Side-chain requirements of a minibinder against a Clostridium nucleoside deaminase

A surface that sets exposed leucines beside a mixture of acidic and basic side chains poses a double problem: a partner must cover nonpolar carbon while accommodating charges of both signs. The largely helical site considered here, on a nucleoside deaminase from Clostridium, is such a surface, and its partner is a helical minibinder of 74 residues.

Target sequence: MFQYEKRFMDIAIEEAKKSLLLGEGSPFGAVIVDKDNNIISTGRNMMNKKFDVTSHGEIEAIRNATGKLKTLNLSNYVLYSSAEPCPMCKAAILWAKIPLIYYGTSSDDGDNAGISDKFIYEELNGGKNLRVKYIQKDREEAMKAYDLLKKSRK

Starting binder sequence: SRLTELVDEAFDYISFIRNSKGGKKLADELTELLFERVLKGKKKGKKAAVKAAEERVKKLKKVAEVVEEEEAKQ

Structure prediction before any mutation:
Amino acid sequence: MFQYEKRFMDIAIEEAKKSLLLGEGSPFGAVIVDKDNNIISTGRNMMNKKFDVTSHGEIEAIRNATGKLKTLNLSNYVLYSSAEPCPMCKAAILWAKIPLIYYGTSSDDGDNAGISDKFIYEELNGGKNLRVKYIQKDREEAMKAYDLLKKSRK
Amino acid sequence: SRLTELVDEAFDYISFIRNSKGGKKLADELTELLFERVLKGKKKGKKAAVKAAEERVKKLKKVAEVVEEEEAKQ
């Protein structure tokens, strides 16, 4: 079982500070650690540097870890994040199968600092005033890619 | 970049200081000074930012050496 180690949170926080100081993005950082307390990867927000809205610290750490390890499966690893992951990063964590997250600041702390993800939760929970309209078109043509997938398995 | 390398090195020294006995407050103060000097340099241009970072790395190294020596006595 993983045990919390403050030194890894300290590293995640340092990554957050680096992102801010270097003008690379918002102050968010992350570290991925294995069961033997080896650091596998770090990540920090790179949204401004890369012009990439998905380049959150958690996403960068996951990309670096899966690339280094040559696997999509991070089920034997823990992620330390300077801040509670937003819904996008929570989805990436699930796709990577990471079972445990330690986080520093809360979503409410981020809101108070002017960095809010509440609009994402509002959209995902549904309701009458959604920001994004989803219109289905050409379903039958799009299904053809799945038909090819089935053939490739045979 | 050169600035990224210098900032990484500066934070390595700060991390060492933070992990020393009683070093957390000093590490916080050194972090604030690093921000102040590098951001001021960035307002003047990339070359000034690099020079500010270089000066901070040199001073951080000396502080880390003093901290290391004091811990060796304990």

All structures and changes in binding described here are computed predictions, not measurements. Each design is made from, and compared with, the best sequence so far, called the parent sequence. Residues belong to the binder unless assigned to the target.

(1) S15R replaces a helix 1 serine that only grazes target Glu14. Predicted affinity increases relative to the parent sequence, and the mutation is kept. Arg15 lies against target Glu14 and forms a salt bridge with it. Reaching this carboxylate probably outweighs the cost of approaching the like charge of target Lys18.

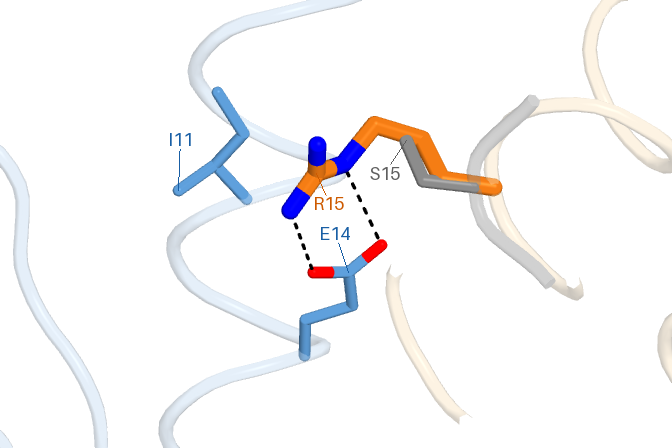
S15R beside target Ile11 and Glu14, with the old side chain gray, the new one orange and target residues blue. Only one of the repeated predictions is pictured each time, with dashes for its possible hydrogen bonds; the discussion ignores those that don't recur across predictions.

(2) K42I alters a helix 2 lysine that hydrogen-bonds to the backbone of target Leu21. Versus the parent sequence, the design is predicted to bind worse, so Lys42 stays. Ile42 hardly reaches that leucine, and its side chain cannot donate a hydrogen bond, which likely explains the loss.

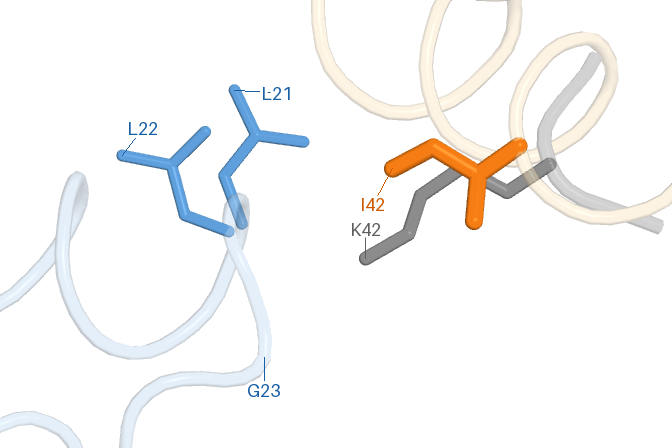
K42I with target Leu21, Leu22 and Gly23.

(3) D8E lengthens a helix 1 acid that forms a salt bridge with target Lys18. Its modelled affinity comes out ahead of the parent's, and Glu8 is carried forward. The extra methylene apparently lets the carboxylate pair with both Lys18 and Arg44 of the target.

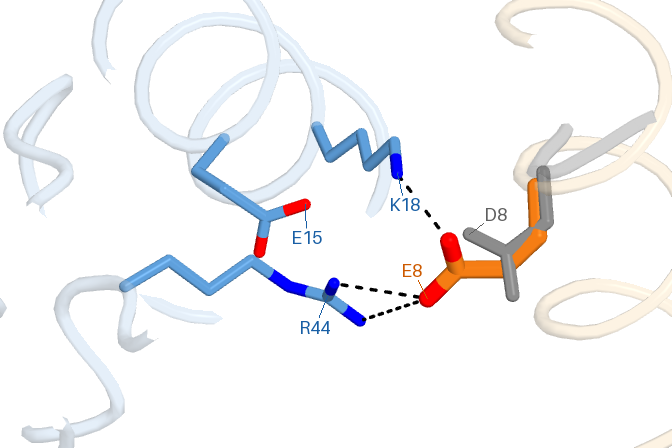
D8E with target Glu15, Lys18 and Arg44.

(4) K24S, R56M and V66K are made together. Lys24, in helix 2, lies near the like charge of target Lys6, while the two helix 3 residues have no stable target contact. With these introduced, predicted affinity rises, and all three are kept. None of the new side chains engages the target, although Thr31 now rests on target Lys17. Relief of repulsion is plausible, but no single mutation can be credited.

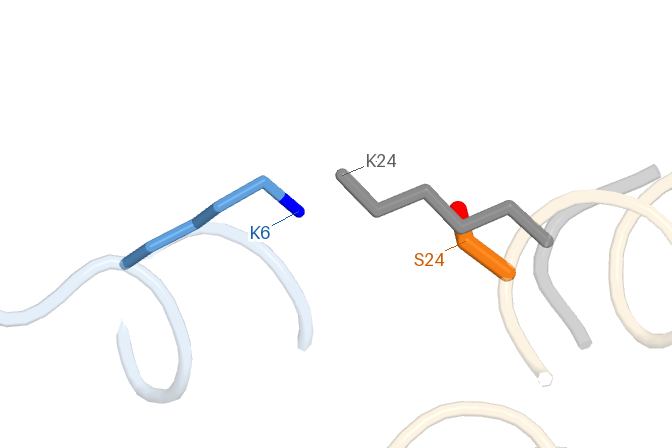
K24S with target Lys6.

(5) S24E and E29K in helix 2, with K58E in helix 3, change residues that make no lasting contact with the target. Computed affinity is roughly maintained, and the parent sequence stands. Glu24 gains a salt bridge to target Lys6, while Thr31 leaves target Lys17. The new ion pair may be worth little in water, or the other changes may offset it.

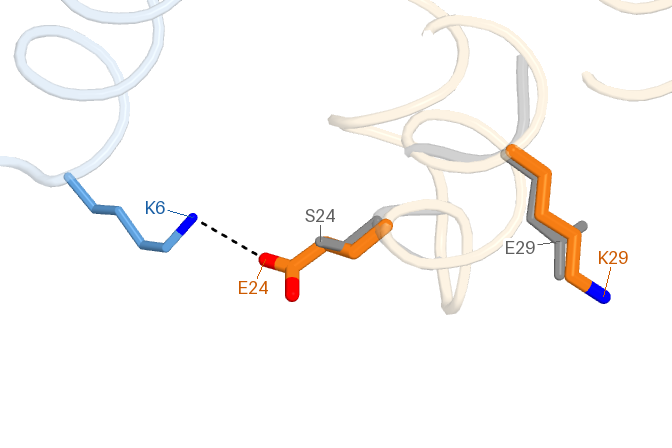
S24E and E29K with target Lys6.

(6) D12E extends a helix 1 acid that has no regular partner on the target. The design is expected to bind about as well as the parent sequence and is not adopted. Glu12 finds no partner either. Thr31 again loses its contact with target Lys17, suggesting that this contact matters little.

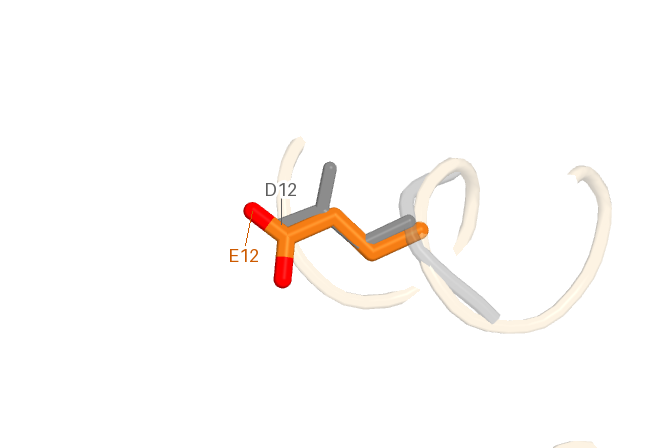
D12E, with no target residue near enough to be drawn.

(7) E8Y, F11Y and R15W alter one face of helix 1. Glu8 pairs with target Lys18 and Arg44, Phe11 lies across target Glu14, Lys17 and Lys18, and Arg15 contacts target Ile11 and Glu14. Predicted affinity comes out far behind that of the parent sequence, which is retained. No reliable bound arrangement emerges, so new contacts cannot be assigned. Exchanging salt-bridging residues for bulky rings may contribute.

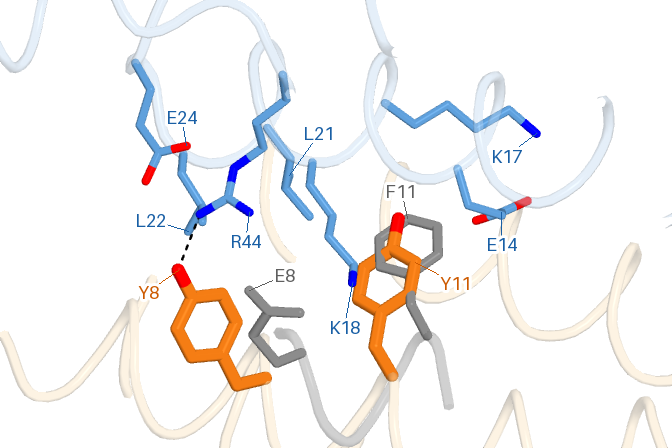
F11Y and E8Y with target Glu14, Lys17, Lys18, Leu21 and Arg44 among their surroundings.

(8) F35I removes a helix 2 ring that covers target Lys17, Leu20 and Leu21. Modelled affinity falls, and Phe35 stays. Ile35 only brushes target Lys17 and Leu21, and Glu8, Phe11 and Arg15 each lose some packing, although Arg18 gains a salt bridge to target Glu14. The shorter, branched side chain seems unable to span this patch, with effects that spread to helix 1.

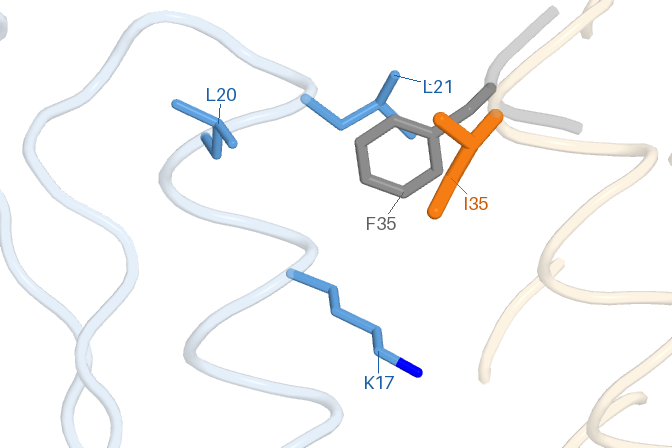
F35I with target Lys17, Leu20 and Leu21.

(9) E8V places a small hydrophobic residue where glutamate bridges target Lys18 and Arg44. Predicted affinity decreases relative to the parent sequence, and the mutation is dropped. Val8 makes only marginal contact with target Lys18 and both salt bridges vanish, supporting the inference that charge and reach both count here.

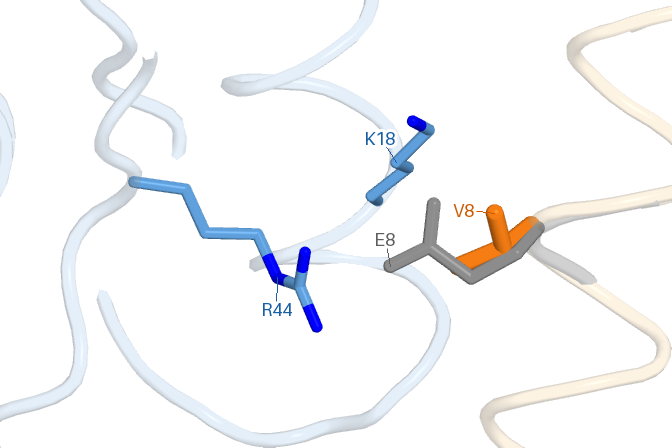
E8V with target Lys18 and Arg44.

(10) F11L, F35I and K42L put aliphatic residues in place of the two rings that contact target Lys17 and the lysine bonded to the backbone of target Leu21. The design is predicted to bind far worse than the parent sequence and is set aside. Its placement on the target is uncertain. The result agrees with the earlier losses at positions 35 and 42, but does not isolate the effect of Leu11.

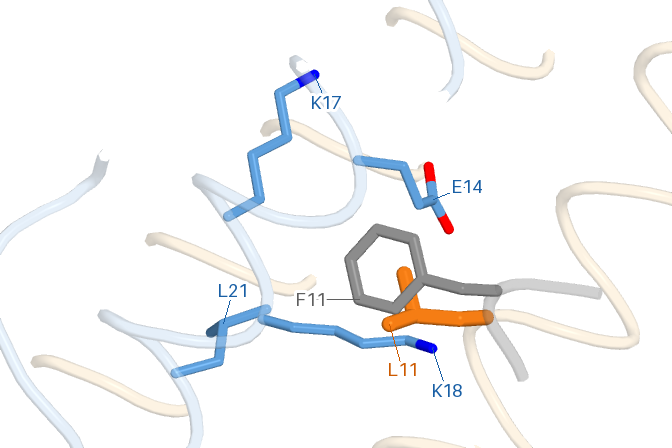
F11L with target Glu14, Lys17, Lys18 and Leu21.

(11) R18E, L34V and L39M involve both interface helices. Arg18, in helix 1, rests on target Asp10 near target Lys17, and the two helix 2 leucines contact target Leu21. Computed affinity comes out far behind the parent's, and none is kept. Glu18 faces the like charge of target Asp10, and Arg15 loses its packing against target Glu14. Met39 still meets target Leu21, but Val34 scarcely does. Repulsion and looser packing may share responsibility.

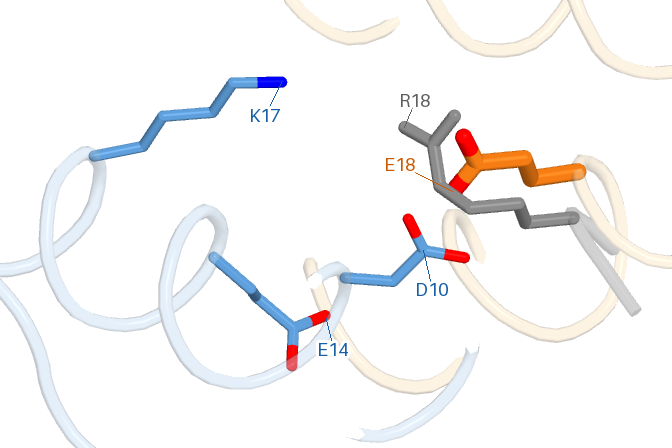
R18E with target Asp10, Glu14 and Lys17.

(12) F11Y adds a hydroxyl to the ring lying across target Glu14, Lys17 and Lys18. With it introduced, predicted affinity falls sharply, so Phe11 remains. Tyr11 still contacts target Glu14 and Lys18, but neither it nor Thr31 now packs against target Lys17. These modest changes do not fully explain so large a loss. The hydroxyl may be crowded, or shielded from water without a hydrogen-bonding partner, and it could also account for much of the loss in design 7.

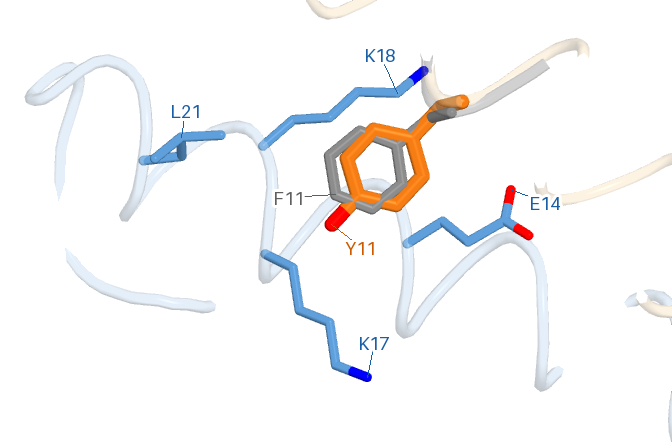
F11Y with target Glu14, Lys17, Lys18 and Leu21.

(13) T4I, R15L and T31E replace a helix 1 threonine on target Leu22, the arginine paired with target Glu14, and a helix 2 threonine on target Lys17. Modelled affinity decreases, leaving the parent sequence unchanged. Ile4 preserves its contact and Glu31 gains a salt bridge to target Lys17. Leu15 touches target Glu14 and makes a backbone hydrogen bond to it, but the ion pair is gone, and Arg18 leaves target Asp10. These losses may outweigh the gains, though the mutations are not separated.

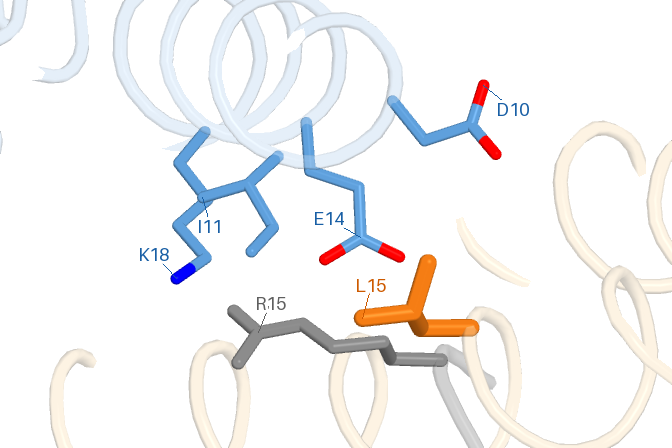
R15L with target Asp10, Ile11, Glu14 and Lys18.

(14) K46E reverses a helix 3 charge that has no persistent target contact. Versus the parent sequence, it is predicted to bind about equally well, and it is not carried forward. Glu46 also stays clear of the target, which presumably explains the indifference.

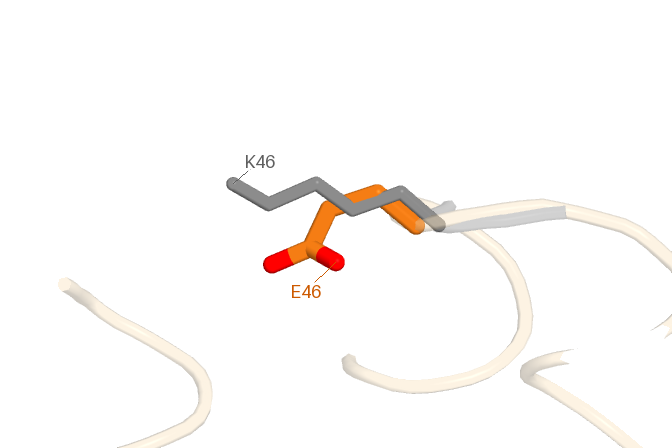
K46E, with no target residue close enough to be shown.

(15) T4S, E8L and K42E change the threonine on target Leu22, the acid bridging target Lys18 and Arg44, and the hydrogen-bond donor to target Leu21. Predicted affinity comes out far behind the parent's, and the design is discarded. Ser4 still touches target Leu22, but Leu3 no longer does. Leu8 lies against target Lys18 without salt bridges, and Glu42 loses the backbone bond. The polar losses seen separately in designs 2 and 9 probably combine here.

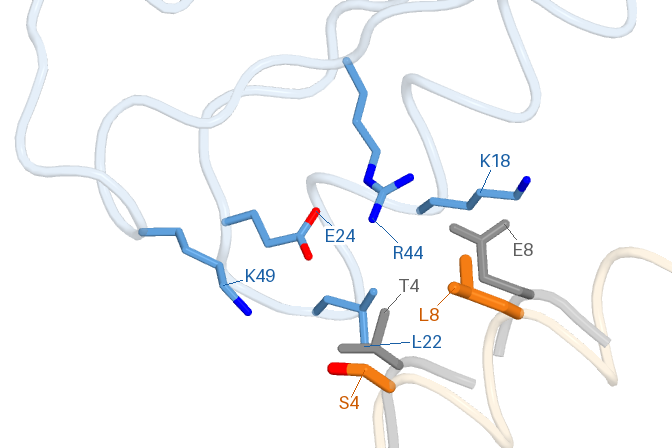
E8L and T4S with target Lys18, Leu22, Glu24, Arg44 and Lys49.

(16) T4N, R18Q and F35V alter residues that rest, respectively, on target Leu22, target Asp10, and the target patch of Lys17, Leu20 and Leu21. Computed affinity falls steeply, and the parent sequence stands. The complex cannot be modelled with confidence. By analogy with isoleucine, valine is probably too small at position 35, though the other mutations may also contribute.

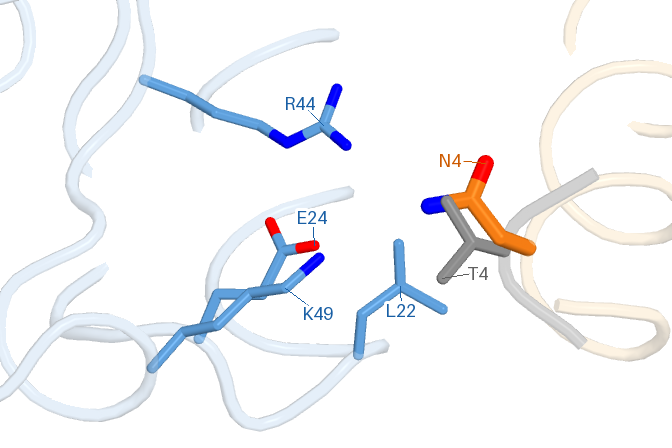
T4N with target Leu22, Glu24, Arg44 and Lys49.

(17) R18K, F35W and K42L replace the arginine on target Asp10, the ring over target Leu20 and Leu21, and the lysine bonded to the target backbone. The design is expected to bind far worse than the parent sequence and is not kept. There is no dependable structure to interpret. Leucine cannot supply the side-chain hydrogen bond and tryptophan may be too bulky, but the individual effects are unresolved.

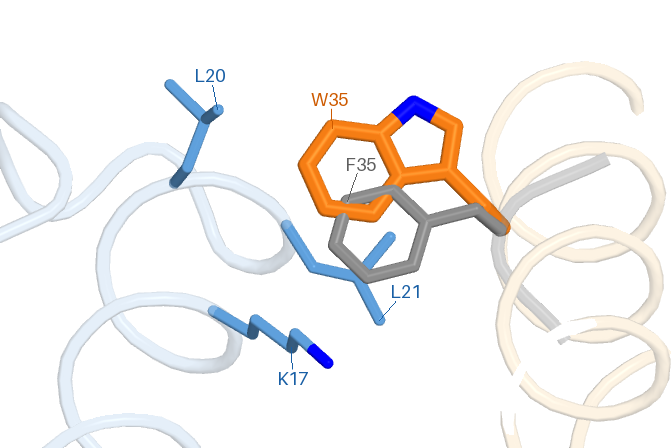
F35W with target Lys17, Leu20 and Leu21.

The best sequence overall is design 4, which carries D8E, S15R, K24S, R56M and V66K. It is predicted to bind far better than the starting binder, through a confidently modelled interface.

Final binder sequence: SRLTELVEEAFDYIRFIRNSKGGSKLADELTELLFERVLKGKKKGKKAAVKAAEEMVKKLKKVAEKVEEEEAKQ

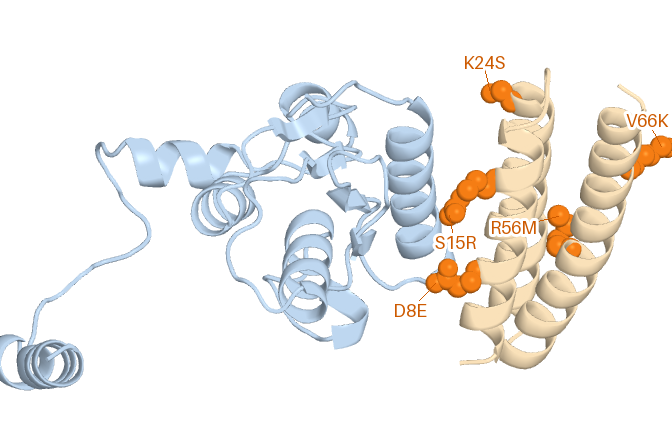
The final complex, with the target pale blue, the binder pale orange and side chains that differ from the start as orange spheres.

The predictions favor a binder that covers the target's leucines and meets the neighboring charges with long, complementary side chains. Leu3, Thr4 and Val7 cover target Leu22, while Val7, Leu34, Phe35, Val38 and Leu39 surround target Leu21. Phenylalanine is preferred at positions 11 and 35. Around this nonpolar center, the favored residues are glutamate at 8 for target Lys18 and Arg44, arginine at 15 for target Glu14, and lysine at 42 as a donor to the backbone of target Leu21. Keeping Arg18 and removing the positive charge at 24 may help, but both rest on combined mutations.

The changes to avoid, as predicted, are a ring hydroxyl at 11, a smaller branched residue at 35, and hydrophobic replacements for the charged contacts at 8, 42 and probably 15. The single mutations away from the target, at 12 and 46, make little predicted difference.